# A nanobody against a MarR family regulator

The target was a MarR family transcriptional regulator from Enterobacterales.

Target sequence: MIYCKRVYESVSPEDGYRVLVDRLWPRGIKKTDLQYREWNKEVAPSNELRKWFHQNTDQFSAFIERYYQELNNNPQSWVALIEKAQQGNLTLLYSAKDAEHNQAQVLKAFIEENIQSLDK

Starting nanobody, numbered sequentially rather than by an antibody scheme: QVQLQESGGGLVQPGGSLRLSCAASGFIFSSYLMSWVRQAPGEGREWVSSITRGNGAAFYAKSVKGRFTIARDNVKNTLYLLMDSLKSDDTAVYYCAKVVTDGDDVTYSWGQGTQVTVSS

The two are predicted to dock like this:
Amino acid sequence: MIYCKRVYESVSPEDGYRVLVDRLWPRGIKKTDLQYREWNKEVAPSNELRKWFHQNTDQFSAFIERYYQELNNNPQSWVALIEKAQQGNLTLLYSAKDAEHNQAQVLKAFIEENIQSLDK
Amino acid sequence: QVQLQESGGGLVQPGGSLRLSCAASGFIFSSYLMSWVRQAPGEGREWVSSITRGNGAAFYAKSVKGRFTIARDNVKNTLYLLMDSLKSDDTAVYYCAKVVTDGDDVTYSWGQGTQVTVSS
């Protein structure tokens, strides 16, 4: 299973492999206090896309397509996450306040679609 | 070439339900993110919902989450929007949209729209 969880939420055994998918370290959390196995900055949206979305929060469908384009152009940032998701639970950690319209939710959808095209 | 044809709109009382359909042709439907966007009188277009390619993930605007359901039938090349618990604020022309990005540019292909009117 692939989950999305805000970094400020409690750790659960169900979380499995915990990956931070923010480009910037979350505010208010010391690195020693966050339980995570990996900080994957390269899978996060580019600085340009992040800045654009901050100015265009009403354009989530465009954010999805632009982020998909970045992911497709950088498969080495996420191919290993497919392997983790196939081995057990994968939790994508994020700091954004909007639990529904954020990059982790889009990345989850992207990975699940690519697992379907590989597995069958 | 790309054709999107919306249907299923109409006049409905508050609390009522409608199912919108969008017949798609001229492109490989299952390979694209599809969206519903609406425009109320005197306002700009407002994103309502998107569904990612394949049997993809659904995303909703906060104003419709829990009341609307987006779905796609990739065999029939049809996009749906199931609308429940309709309110007067949902009155708008609803458009089916295909979203494509090329670098930083986002391009939309639109249908003709279908009118939804919610009034007592």

Every structure and outcome here reflects a computed picture of the interface, and none was measured in a lab.

## CDR2 and CDR3 against the target's helices

The first variant, T52→H in CDR2, was predicted to bind far more weakly than the starting design, which served as the initial reference. The threonine had rested against target Y68 and hydrogen-bonded to target E113. With histidine the binder could not be placed reliably, so it is only an inference that the ring suited this spot less well than a compact hydroxyl side chain.

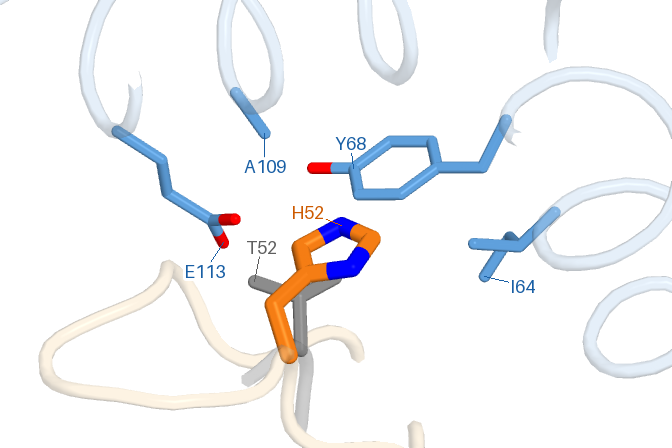
T52→H beside target I64, Y68, A109 and E113, with the old side chain gray, the new one orange and the target's residues blue. Only one of the repeated predictions is pictured each time, with dashes for its possible hydrogen bonds; the text counts only contacts that most of the models share.

For T101→K in CDR3, the predicted effect was strongly negative. T101 had lain against target E65 and R66 and made a hydrogen bond to target Q69, whereas the variant gave no dependable complex. Lysine might seem a natural partner for the glutamate, but its length and the nearby arginine's charge may have counted against it.

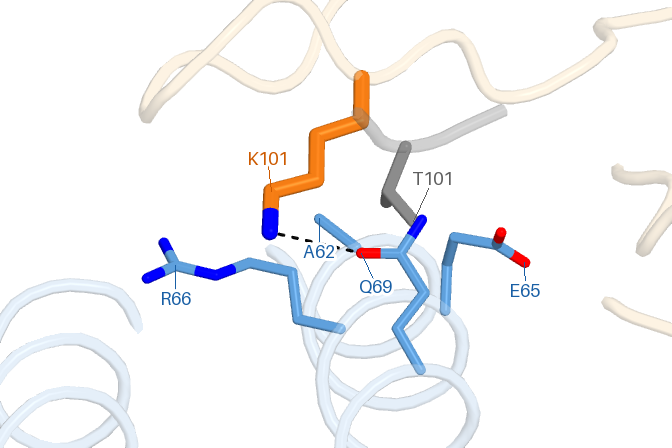
T101→K with target A62, E65, R66 and Q69.

F59→V in CDR2 also made predicted binding much weaker. The phenylalanine had nestled among target F60, I64, Q105 and V106, a largely hydrophobic patch spanning two helices. The variant's placement was uncertain, but valine was probably too short to cover that surface.

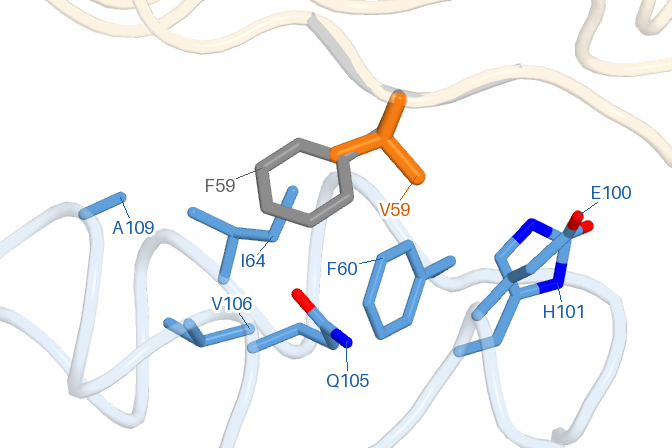
F59→V, laid onto the earlier design's pose, with target F60, I64, Q105 and V106 among the surrounding residues.

With Y108→R in CDR3, the nanobody was predicted to bind more weakly. The tyrosine had only grazed target Q59, S61 and A62, and no trustworthy arrangement emerged with arginine. Such light contacts did not explain the loss.

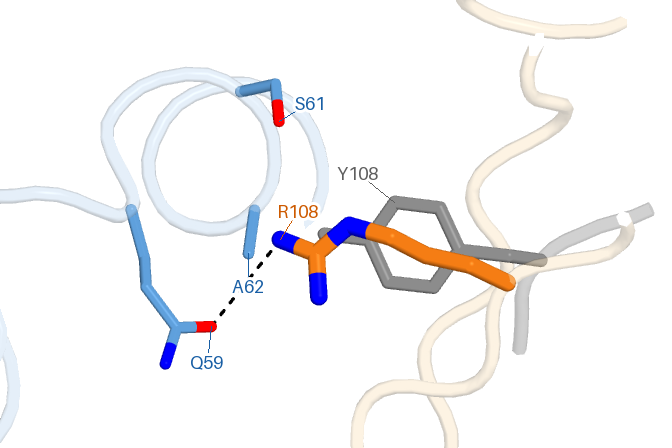
Y108→R near target Q59, S61 and A62.

## Loop positions at the rim

N55→S in CDR2 had a positive predicted effect, and this variant became the reference. The asparagine had made no consistent contact, while the serine just brushed target Q116. That touch seemed too light to account for the gain, and the smaller residue may simply have suited the loop.

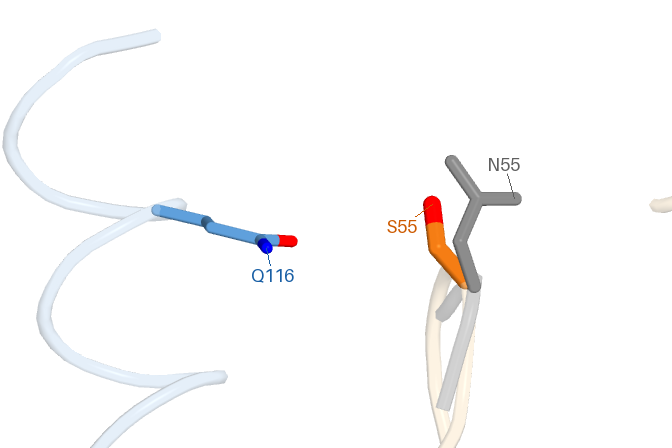
N55→S near target Q116.

Next door, G54→R was predicted to bind far more weakly than the new reference. The glycine had no regular partner on the target, and the variant lacked a convincing binding mode, so contacts offered no explanation. Glycine allows backbone angles that other residues resist, and the loop may have needed that freedom.

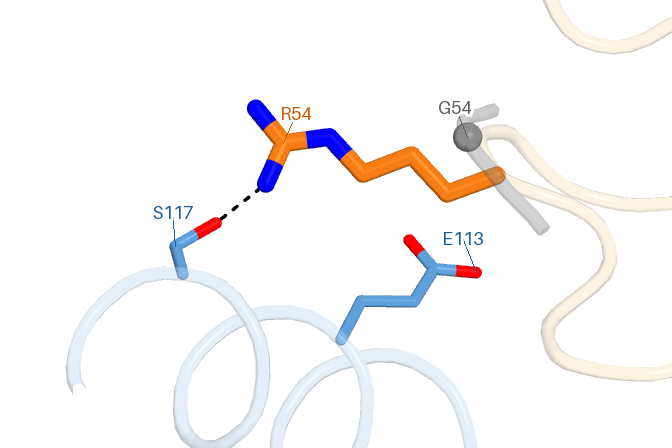
G54→R with target E113 and S117.

The CDR3 variant V100→S was predicted to bind more tightly and became the reference, keeping S55. Valine had not steadily engaged the target, and serine only skimmed target E65. Elsewhere, binder D104 lost its salt bridge to target R66. These changes did not explain the improvement, although they suggested that the salt bridge was dispensable.

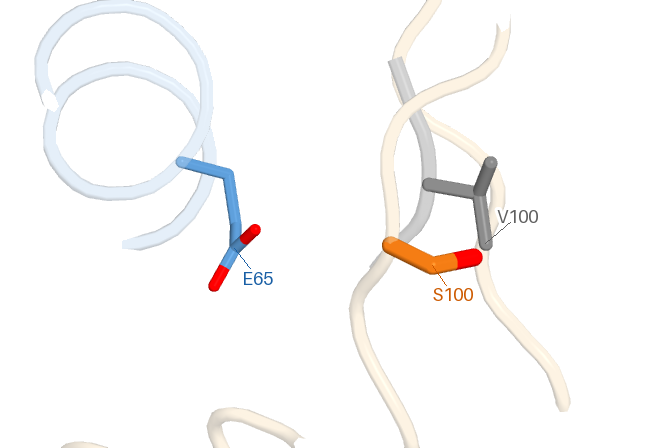
V100→S beside target E65.

## Along the target helix from S61 to Q69

The predicted effect of V106→W in CDR3 was strongly negative. Valine had sat against target A62 and R66, and tryptophan kept both partners while also reaching target W52. The wider contact brought no benefit, perhaps because the bulky indole was hard to accommodate between loop and helix.

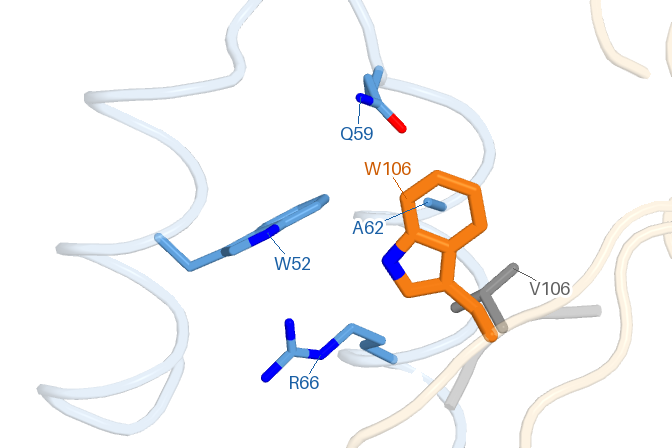
V106→W among target W52, Q59, A62 and R66.

Back in CDR2, T52→N was predicted to bind much more weakly. No reliable model showed whether anything replaced threonine's contacts with target Y68 and E113. Asparagine can also donate hydrogen bonds, so polarity alone seemed insufficient, and threonine's branched shape and hydroxyl position probably mattered.

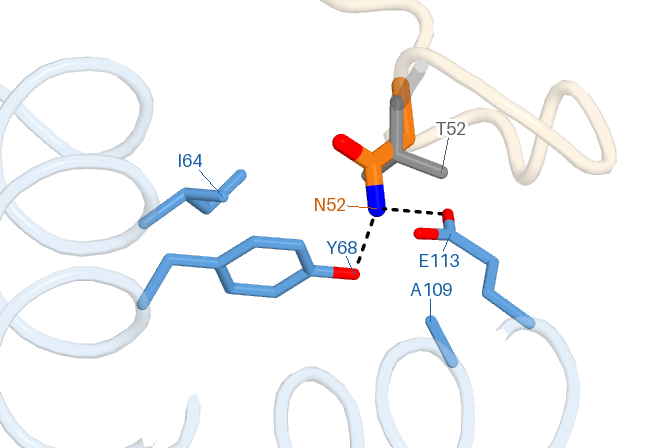
T52→N with target I64, Y68, A109 and E113.

Y108→N in CDR3 had a large negative predicted effect. In the current reference, the tyrosine hydrogen-bonded to target S61, while the asparagine variant could not be positioned with confidence. Since arginine had also fared poorly, the aromatic ring may have helped support CDR3.

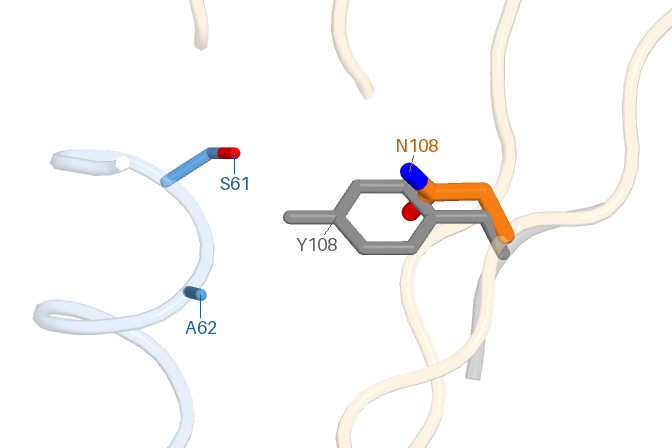
Y108→N beside target S61 and A62.

With T101→S, the nanobody was predicted to bind more tightly, and the substitution joined S55 and S100 in the reference. By this stage T101 had only been leaning on target E65. Serine kept that contact, added hydrogen bonds to E65, including one involving the backbone, and bonded to target Q69. Removing the methyl group plausibly let the loop settle against the helix.

Other contacts shifted too. Target S61 gained hydrogen bonds from binder S35 and S50 and lost the one from binder Y108. Binder D104 came close to target E48, a like-charge approach that was apparently tolerated.

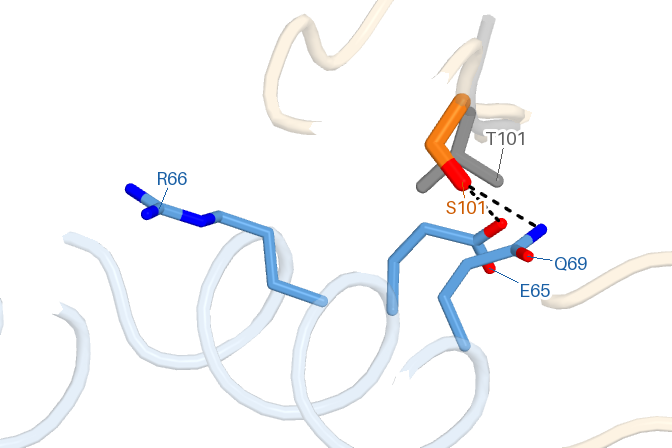
T101→S with target E65, R66 and Q69.

At the same position, S101→R was predicted to bind far more weakly. Arginine lay along target E65 and Q69 and kept the hydrogen bond to Q69, but those to E65 disappeared, with no salt bridge in their place. Binder L33 also lost contact with target E65, and the separation of binder D104 from target E48 did not compensate. Together with the lysine result, this suggested a site suited to a small hydroxyl rather than a long cation.

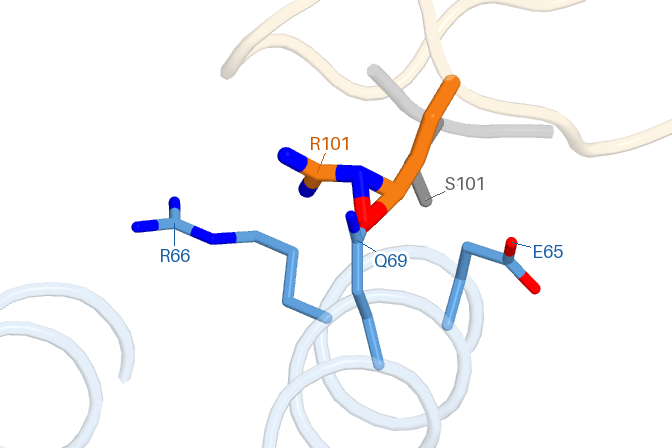
S101→R with target E65, R66 and Q69.

## CDR2 and the surface around target E113

For T52→A, the predicted effect was strongly negative. Alanine made only glancing contact with target Y68 and E113, where threonine had supplied packing and a hydrogen bond, and binder L33 came away from target E65. Because a smaller residue also did badly, crowding alone was unlikely to explain this position's sensitivity.

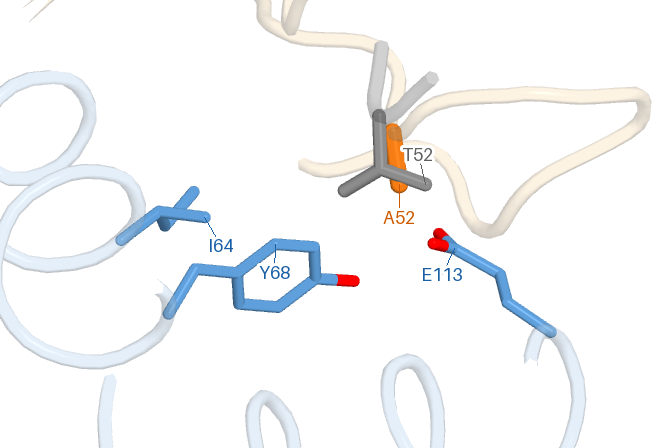
T52→A beside target I64, Y68 and E113.

T52→D was likewise predicted to bind far more weakly. The complex was too uncertain to read, but aspartate would bring a negative charge to where threonine had bonded to target E113, and it has no methyl to offer target Y68. All the substitutions here pointed to a need for threonine's particular combination of shape and hydroxyl.

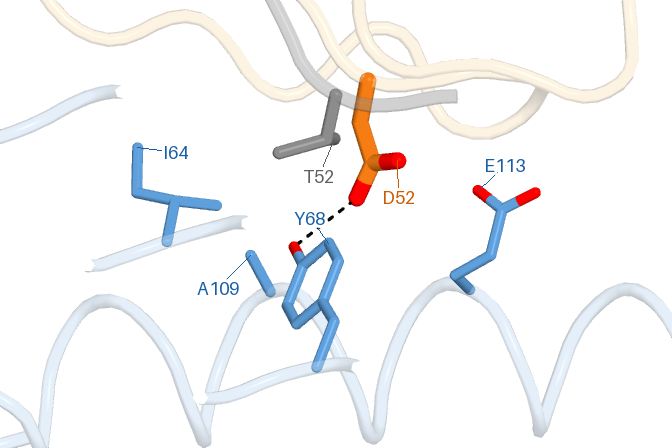
T52→D with target I64, Y68, A109 and E113.

Further along CDR2, A57→I had a negative predicted effect. Alanine had rested on target A109, and isoleucine extended the contact to target E113. Binder D104 regained its salt bridge with target R66, but binder L33 lost its packing against target E65. The extra bulk may have nudged the binder out of its preferred seat.

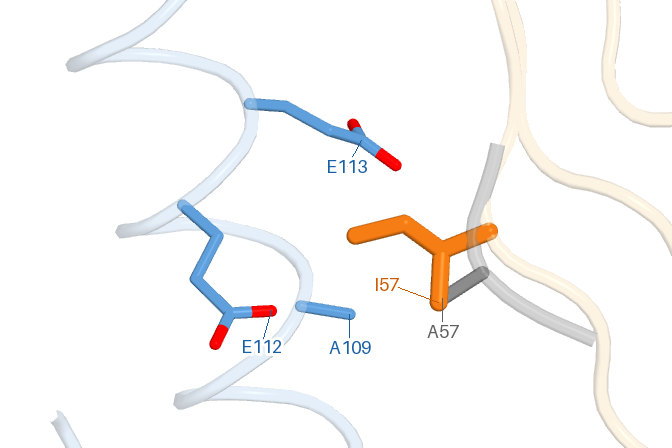
A57→I near target A109, E112 and E113.

## Aliphatic side chains around target E65

The CDR3 variant V99→A was predicted to bind much more weakly. Alanine still met target E65, as valine had, and binder S101 gained packing against target Q69, but binder L33 no longer lay against that glutamate. Valine's branches may have filled space that held this cluster together.

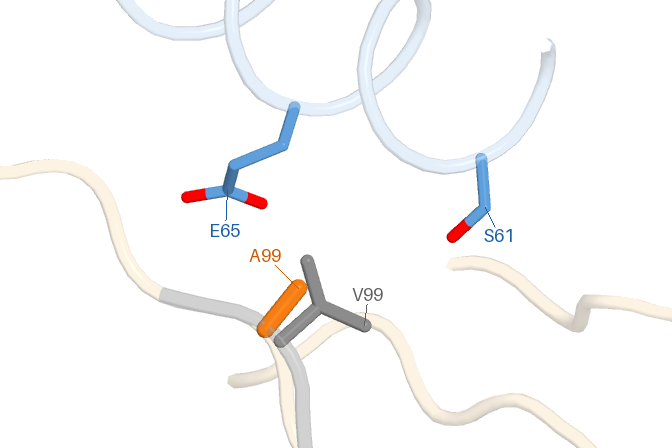
V99→A with target S61 and E65.

In CDR1, L33→V carried a large negative predicted effect. Leucine had covered target I64 and E65, whereas the shorter valine contacted target I64 and Y68. The hydrogen bonds from binder S35 and S50 to target S61 also vanished, suggesting that leucine's reach helped align the binder along the helix.

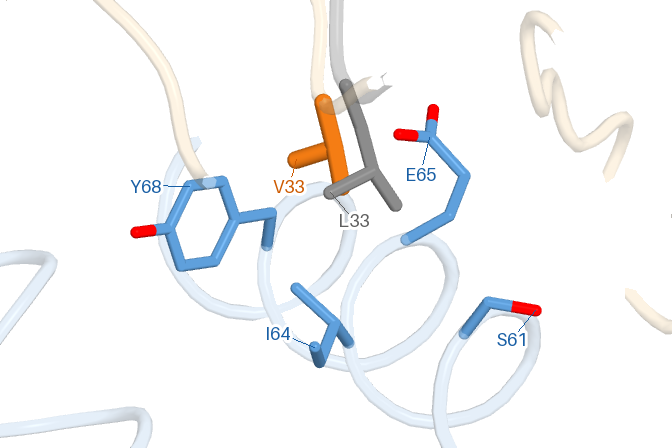
L33→V among target S61, I64, E65 and Y68.

With V106→I in CDR3, the nanobody was predicted to bind more weakly. Isoleucine kept valine's contacts with target A62 and R66 and added target E65. Binder D104 moved clear of target E48, but binder L33 lost target E65 and binder S50 lost its bond to target S61. As with tryptophan, though less severely, added bulk seemed to disturb the fit.

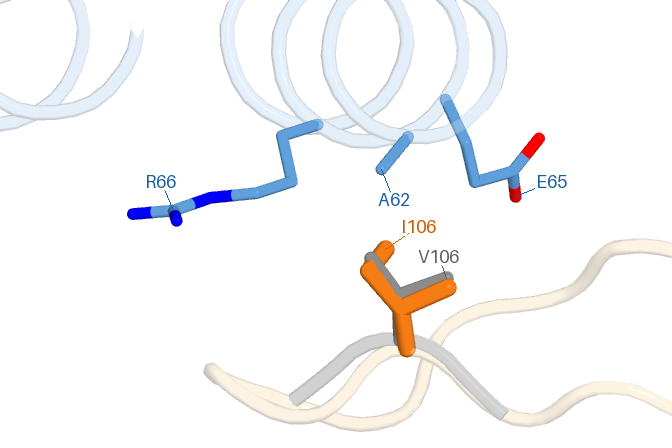
V106→I beside target A62, E65 and R66.

## The interface as a whole

The best design carried N55→S + V100→S + T101→S and was predicted to bind far more tightly than the starting nanobody, with a confidently modelled interface.

Final nanobody: QVQLQESGGGLVQPGGSLRLSCAASGFIFSSYLMSWVRQAPGEGREWVSSITRGSGAAFYAKSVKGRFTIARDNVKNTLYLLMDSLKSDDTAVYYCAKVSSDGDDVTYSWGQGTQVTVSS

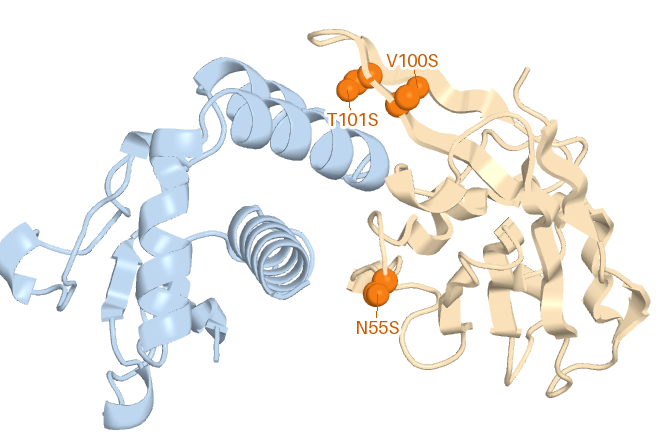
The final complex, with the target pale blue, the binder pale orange and the side chains that differ from the start as orange spheres.

The predictions favored a binder closely fitted to the target helix around E65. That meant leucine at binder position 33, valines at 99 and 106, and a small hydroxyl at 101, where serine bonded to target E65 and Q69. Every variant that lost the contact between binder L33 and target E65 was predicted to bind more weakly, although that did not establish it as the cause.

In CDR2, they favored threonine at 52 between target Y68 and E113, a small residue at 57, and an aromatic ring at 59 over the hydrophobic patch. At the binder's rim, they preferred glycine at 54, serines at 55 and 100, and tyrosine at 108. Framework contacts from binder W47, Y60, K62 and K65 to the target loop holding D98, E100 and H101 appeared in both the starting and final models, but were never varied.

The substitutions to avoid, by these predictions, were those that put long positive side chains at binder 54, 101 or 108, enlarged 57 or 106, trimmed the hydrophobic residues at 33, 59 or 99, or replaced T52. Matching side-chain size to the site appeared to matter more than reaching additional target residues.